Editing a minibinder against nucleoid-associated protein GRFL_3527

Our target is the nucleoid-associated protein GRFL_3527 from Christiangramia.

Target sequence: MFGDMMGMMNKIKEAQEKVEATKERMKTVMIDESSSDGLLKVTVNANREIKSINVADELMDDKEQLEDYLILTLNKALSRASEINEREVAAAAKDGMPDIPGLDMFK

Starting binder: SSESEEEAAEEDIKLEIEMIKEFRRFISRLIRILKENKKNNPNSPVIDEVIDILYSLKKQLKEMLKELEEELEDS

Modelled complex:
């Protein structure tokens, strides 16, 4: 009992540490996205922080078009960032869960 | 000698109670971290599953604490 409990507690502690480390690592994972014509390029990280925006001269002549490009391209980049973040954090958390002994302990 | 054996048994129960309490605190910290992550990623079914497992484990540990504390009180 104590040995099994200590093993599970160590796994939960390791999962907490791995989740925290994964959340920090997400800040260094970069996502590059562009408009279909390549006139707007953005870079965000997996922590949903915008790192750069590169605007082609052609877009500078039409303010409304630039605003539409920004909304579309940034939202696509941030959506990809959220998907990566969720997958990595979930994987780190699930890796530390006991092999369904919680279901056995339910009984 | 009988008094000494009873004191050793009570000390063992107290140690087990403290370990279970510590385990429940680790579980609570992990639940908090995962719930905070969900604020940024609300559609997270794998994280929801993990949180459910952790709550179930925490509940089982609470029942174990109740039984151990009753055993200590009866002695």
């Amino acid at each position: 009992m104590f040995g099994d409990m200590m093993g599970m507690m160590n796994k939960i502690k390791e999962a907490q540490e791995k989740v925290e480390a994964t959340k920090e690592r997400m800040k260094t994972v970069m996502i590059d996205e562009s408009s279909s014509d390549g006139l707007l390029k953005v870079t965000v990280n997996a922590n949903r922080e915008i790192k750069s925006i590169n605007v082609a001269d052609e877009l500078m002549d039409d303010k409304e078009q630039l605003e539409d490009y920004l909304i579309l391209t940034l939202n696509k980049a941030l959506s990809r960032a959220s998907e990566i973040n969720e997958r990595e954090v979930a994987a780190a958390a699930k890796d530390g869960m006991p092999d369904i002994p919680g279901l056995d302990m339910f009984k | 000698s009988s008094e000494s054996e009873e004191e050793a048994a009570e000390e063992d129960i107290k140690l087990e109670i403290e370990m279970i309490k510590e385990f429940r605190r680790f579980i609570s910290r992990l639940i908090r971290i995962l719930k905070e992550n969900k604020k940024n990623n609300p559609n997270s079914p794998v994280i929801d599953e993990v949180i459910d497992i952790l709550y179930s484990l925490k509940k089982q540990l609470k029942e174990m604490l109740k039984e151990l504390e009753e055993e200590l009180e009866d002695s």

All the structures and effects we discuss are computed predictions, not measurements, and real binding may differ.

Step 1. We edit the binder's serine 44 to valine, leucine 54 to phenylalanine and glutamine 60 to aspartate. Predicted binding is much weaker. The old residues rest against target Glu86, Met97 and Met105, respectively. The variant cannot be placed reliably, so its contacts are unknown, and we keep the starting binder as the working design.

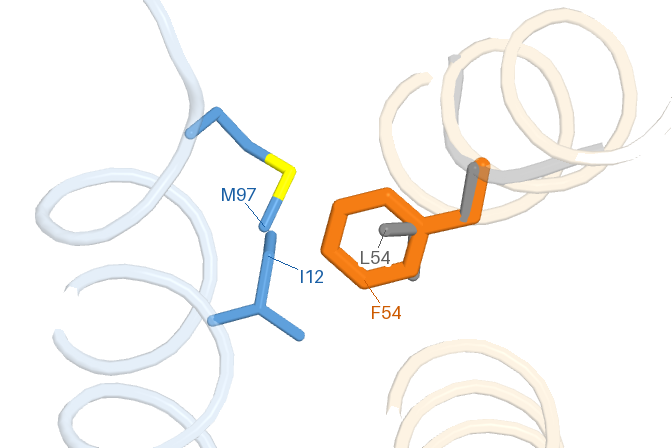
Leucine 54 to phenylalanine, overlaid on the earlier pose near target Ile12 and Met97, with the old side chain gray, the new one orange and target residues blue. Dashes in these pictures mark polar contacts in a single prediction; the discussion ignores those that don't recur across predictions.

Step 2. Changing leucine 15 to isoleucine and leucine 34 to aspartate likely makes a far looser binder, with no dependable pose. Leu15 has no regular partner, but Leu34 lies against target Ala93. Burying a charge at that nonpolar contact could be costly.

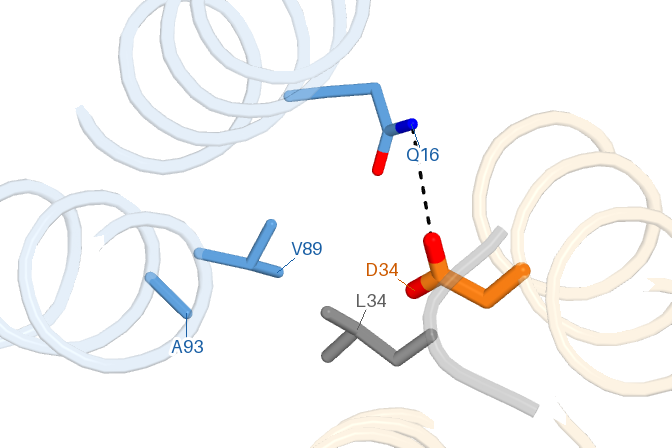
Leucine 34 to aspartate, with target Gln16, Val89 and Ala93.

Step 3. Glutamate 22 to glutamine, leucine 34 to phenylalanine and glutamine 60 to arginine give a severely compromised predicted affinity. Glu22 only grazes target Met9. The other two edits put larger side chains where the binder meets target Ala93 and Met105. Crowding is possible, but the pose is too uncertain to tell.

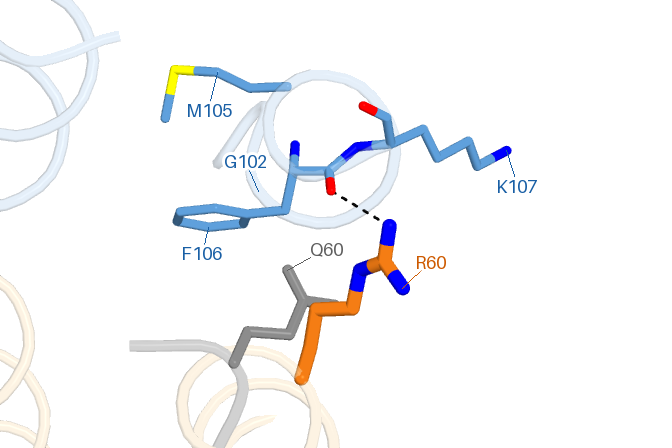
Glutamine 60 to arginine, with target Gly102, Met105, Phe106 and Lys107.

Step 4. Leucine 30 to phenylalanine and asparagine 41 to phenylalanine boost predicted affinity. On the first helix, Leu30 meets only target Gln16, whereas Phe30 also reaches Ile12, Ala15 and Val19. In the loop, position 41 trades target Glu86 for Arg48, Ser82 and Asn85. The broad rings plausibly bury more surface, outweighing contacts lost by binder Leu34 and Asn37. Both edits enter the working design.

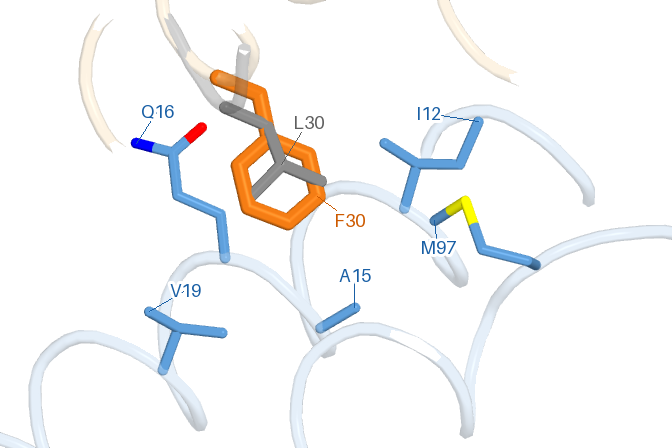
Leucine 30 to phenylalanine, with target Ile12, Ala15, Gln16, Val19 and Met97.

Step 5. Leucine 15 to proline, phenylalanine 41 to isoleucine and serine 44 to glycine are, together, highly unfavorable for predicted binding. No clear pose emerges. Proline can disrupt the first helix, isoleucine removes the ring beside target Arg48, and glycine lacks the hydroxyl of Ser44, which hydrogen-bonds to target Glu86. Any of these could contribute.

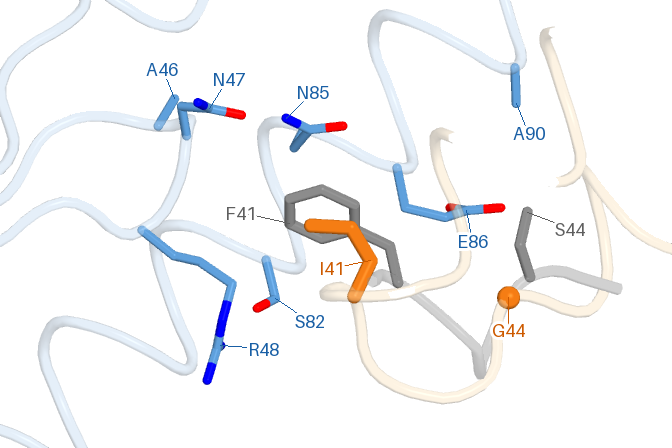
Phenylalanine 41 to isoleucine and serine 44 to glycine, with target residues including Arg48, Asn85 and Glu86.

Step 6. After glutamate 16 to aspartate, asparagine 43 to serine and glutamine 60 to leucine, modelled binding is weaker. Positions 16 and 43 keep their partners, target Phe2 and Glu86, while position 60 loses its faint contact with the target's tail. Binder Ile33 and Leu57 also let go of target Glu20 and Leu103, which may account for the decline.

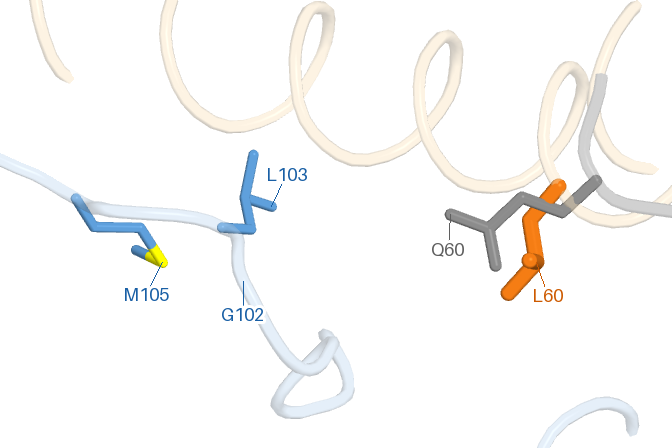
Glutamine 60 to leucine, with target Gly102, Leu103 and Met105.

Step 7. Leucine 34 to phenylalanine, isoleucine 53 to tryptophan and glutamine 60 to valine are expected to loosen binding greatly, and the pose becomes uncertain. Ile53, on the second helix, sits against target Met97, where tryptophan may be too bulky. Phe34 appears in a second large loss, though again in company.

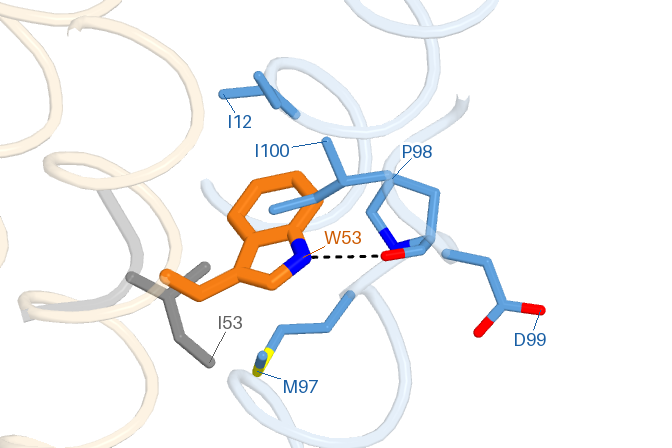
Isoleucine 53 to tryptophan, with target Ile12, Met97, Pro98, Asp99 and Ile100.

Step 8. With phenylalanine 30 to methionine and asparagine 43 to arginine, computed affinity is badly compromised. Met30 keeps target Ala15 and Gln16 and adds Ala93, but gives up Ile12 and Val19. Arg43, like the asparagine, only brushes target Glu86, and binder Leu57 loses target Leu103. A flexible chain may fill the space at 30 less well than a ring.

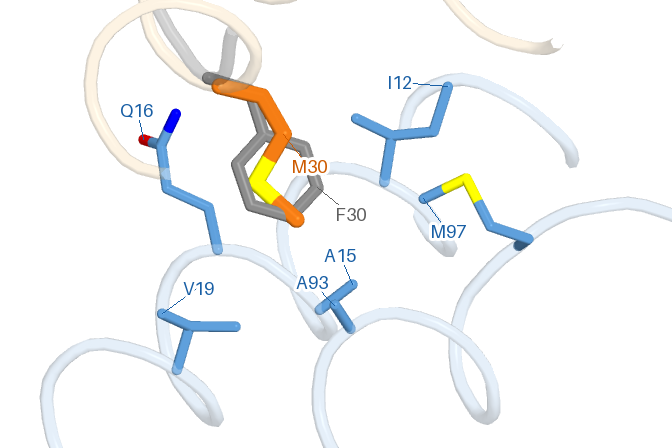
Phenylalanine 30 to methionine, with target residues including Ile12, Val19 and Ala93.

Step 9. Phenylalanine 23 to proline and proline 45 to tryptophan sharply reduce predicted affinity, leaving no trustworthy pose. Phe23 nestles among target Met5, Met8, Met9 and Ile12, while Pro45 hardly meets target Glu86. Proline at 23 probably both vacates a hydrophobic patch and distorts the helix.

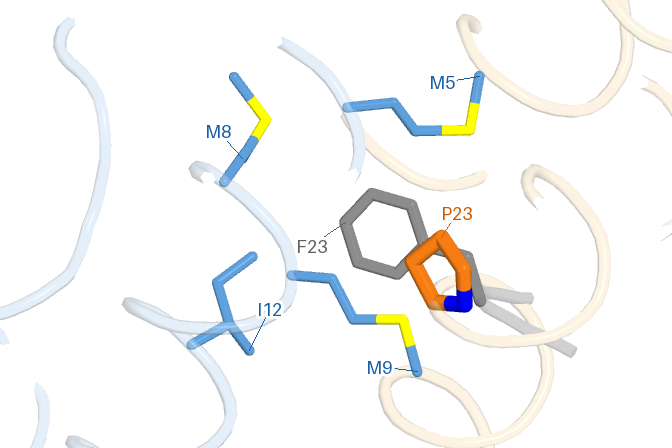
Phenylalanine 23 to proline, overlaid on the earlier pose beside target Met5, Met8, Met9 and Ile12.

Step 10. Phenylalanine 41 to isoleucine and proline 45 to isoleucine are modelled as very unfavorable for binding. Again the binder finds no settled position. A branched side chain may fit poorly where the flat ring meets target Arg48, Ser82 and Asn85, and losing Pro45 may unsettle the start of the second helix.

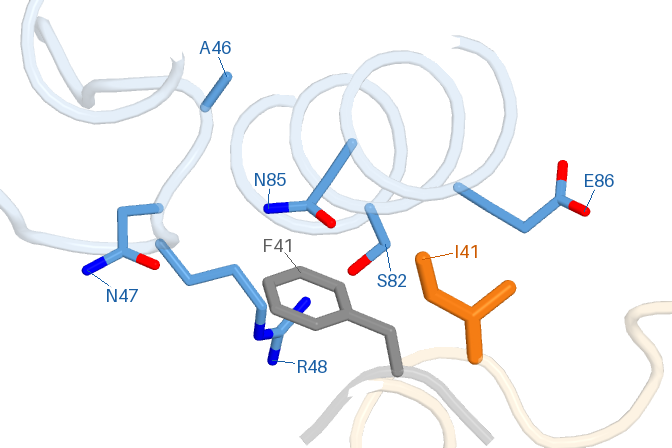
Phenylalanine 41 to isoleucine, with target residues including Arg48, Ser82 and Asn85.

Step 11. Following phenylalanine 30 to asparagine and asparagine 43 to histidine, expected binding is far weaker, and the pose is unresolved. Position 43 has little contact to lose. The likelier cause is a small polar amide replacing the ring against target Ile12, Ala15 and Val19.

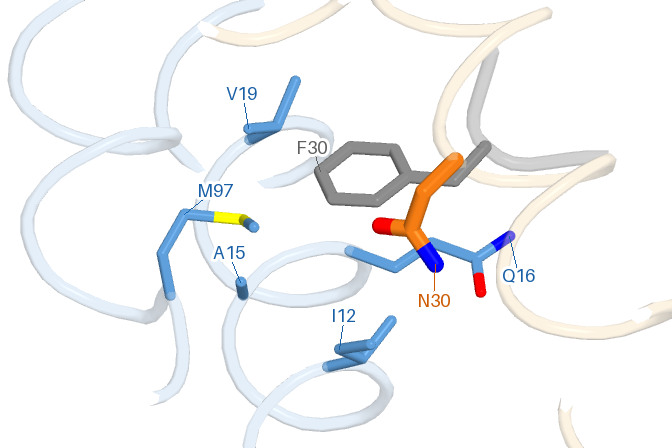
Phenylalanine 30 to asparagine, with target Ile12, Ala15, Gln16, Val19 and Met97.

Step 12. Glutamate 16 to glutamine and asparagine 40 to lysine likely make a tighter binder. Position 16 stays against target Phe2. Lys40 retains the backbone hydrogen bond to target Arg48, and now also lies along target Asn47 and hydrogen-bonds to its backbone. Lysine's reach offers an explanation, although removing the charge at 16 may help too. We carry both forward.

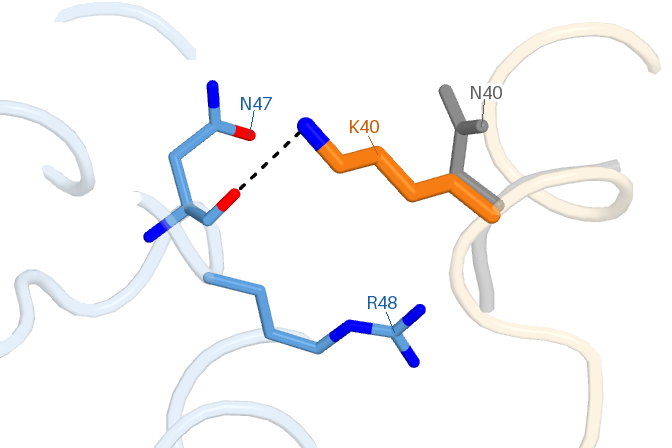
Asparagine 40 to lysine, with target Asn47 and Arg48.

Step 13. Phenylalanine 26 to valine, arginine 29 to serine and leucine 65 to lysine give an improved predicted affinity. Val26 keeps target Lys13 and exchanges Ile12 and Gln16 for Met9. Ser29 hydrogen-bonds to target Gln16, which the arginine only skims, and Lys65 stays clear of the interface. Binder Phe30 gains a backbone hydrogen bond to target Gln16 and a contact with Ala93. Smaller neighbors may let it settle better. All three edits join the working design.

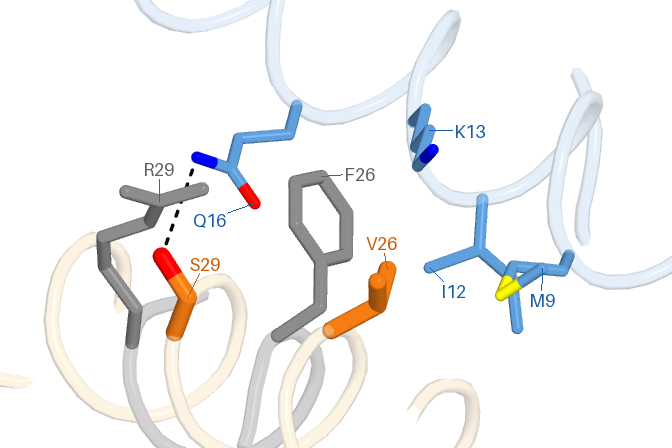
Phenylalanine 26 to valine and arginine 29 to serine, with target Met9, Ile12, Lys13 and Gln16.

Step 14. Glutamate 22 to histidine, valine 26 to isoleucine and phenylalanine 41 to tyrosine compromise modelled affinity. Positions 22 and 26 keep their partners. Tyr41 adds a hydrogen bond to target Asn85 but loses Asn47, and binder Lys40 loses its bond to that residue's backbone. The hydroxyl may shift the loop, costing more than it gains.

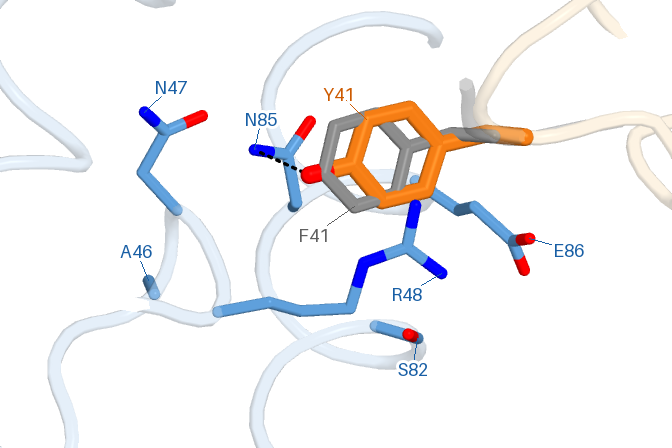
Phenylalanine 41 to tyrosine, with target residues including Asn47, Arg48 and Asn85.

Step 15. Aspartate 12 to glutamate and isoleucine 20 to valine are roughly neutral for predicted binding. Position 12 makes no lasting contact either way, and valine still reaches target Met5, so a slightly smaller hydrophobic residue seems sufficient. The working design stays as it is.

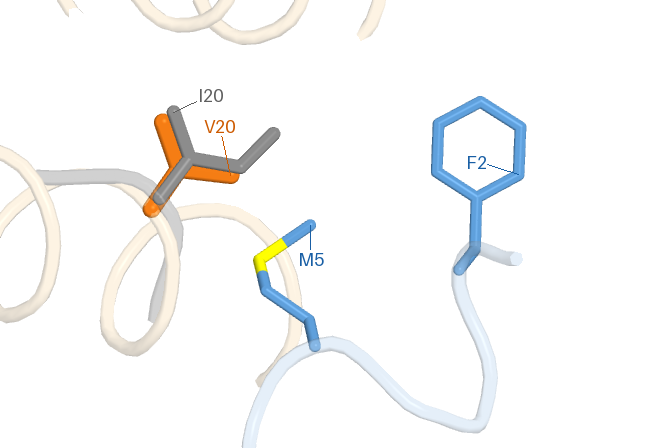
Isoleucine 20 to valine, with target Phe2 and Met5.

Step 16. After methionine 19 to tyrosine, phenylalanine 30 to leucine and lysine 40 to tyrosine, computed binding is weaker. Tyr19 keeps target Phe2 and Met6 but loses Met5. Leu30 retains only its packing against target Gln16. Tyr40 preserves the backbone bond to target Arg48 but abandons Asn47. New contacts from binder Leu34 and Val50 apparently cannot compensate.

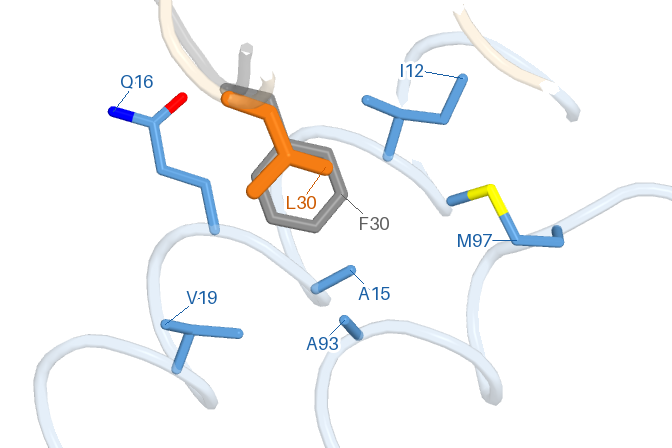
Phenylalanine 30 to leucine, with target residues including Ala15, Gln16, Val19 and Ala93.

Step 17. Serine 29 to alanine and phenylalanine 41 to glycine likely make a looser binder. Ala29 loses the hydrogen bond to target Gln16, and Gly41 keeps only a trace of contact with target Arg48. Binder Phe30 and Lys40 each lose a hydrogen bond too, suggesting that these positions support one another. The drop is milder than with Ile41, so the missing ring alone probably does not explain those earlier losses.

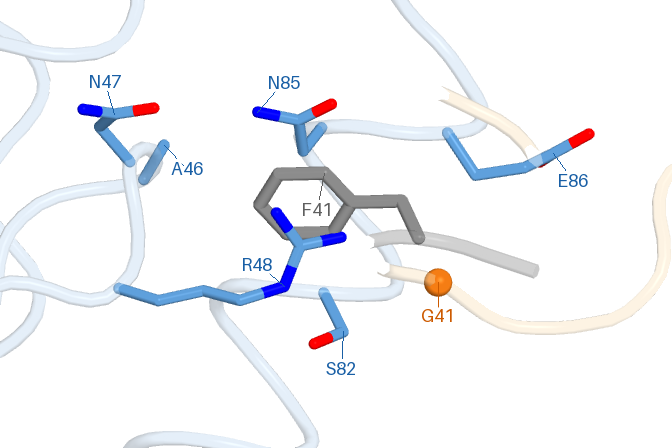
Phenylalanine 41 to glycine, with target residues including Asn47, Arg48 and Glu86.

Step 18. With phenylalanine 30 to tyrosine, serine 56 to aspartate and glutamine 60 to lysine, predicted affinity is about conserved. Tyr30 still covers target Ala15, Gln16 and Val19, gaining Ile12 while losing Ala93 and the backbone hydrogen bond. Asp56 just reaches target Leu103, and Lys60 rests on target Leu103 and Phe106. Either ring seems acceptable at 30, and we leave the working design unchanged.

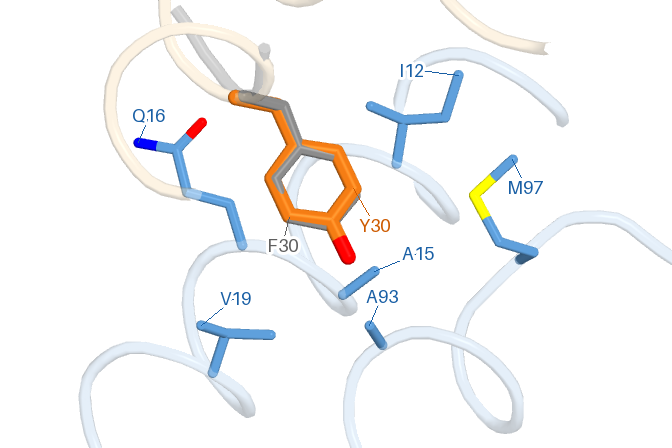
Phenylalanine 30 to tyrosine, with target residues including Ile12, Ala15, Gln16 and Val19.

The best design is therefore the one from step 13, carrying Gln16, Val26, Ser29, Phe30, Lys40, Phe41 and Lys65. Its interface is modelled with confidence, and it is predicted to bind far better than the start.

Final binder: SSESEEEAAEEDIKLQIEMIKEFRRVISSFIRILKENKKKFPNSPVIDEVIDILYSLKKQLKEMKKELEEELEDS

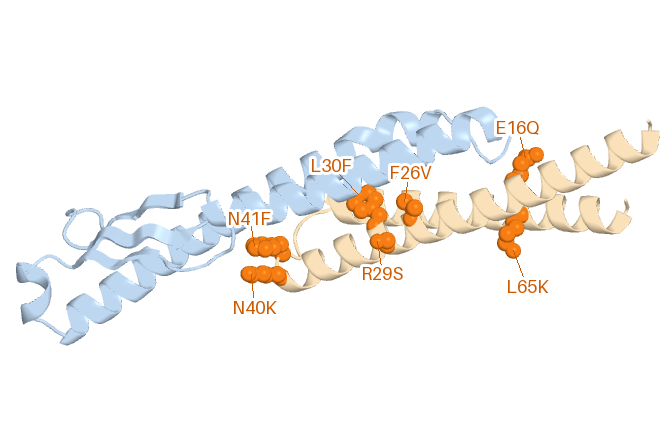
The final complex, with the target pale blue, the binder pale orange and side chains that differ from the start as orange spheres.

So what does this target want? Every step combines edits, so single-position preferences remain inferences. The predictions favor a hydrophobic face, with binder Met19, Phe23 and isoleucine or valine at 20 covering the target's Phe2 to Ile12 stretch. On the second helix, aliphatic residues at 46, 47, 50, 53 and 54 meet target Val89 to Met97. They favor an aromatic ring at binder position 30 against target Ala15 and Val19, with a compact Val26 nearby and Ser29 bonding to target Gln16. Around target Asn47 and Arg48, they favor the reach of Lys40 and the plain ring of Phe41.

They argue against proline within the first helix, nonaromatic residues at 30, and isoleucine, glycine or tyrosine at 41. More tentatively, they discourage charge or extra bulk at 34 and large rings at 53 or 54, facing target Met97.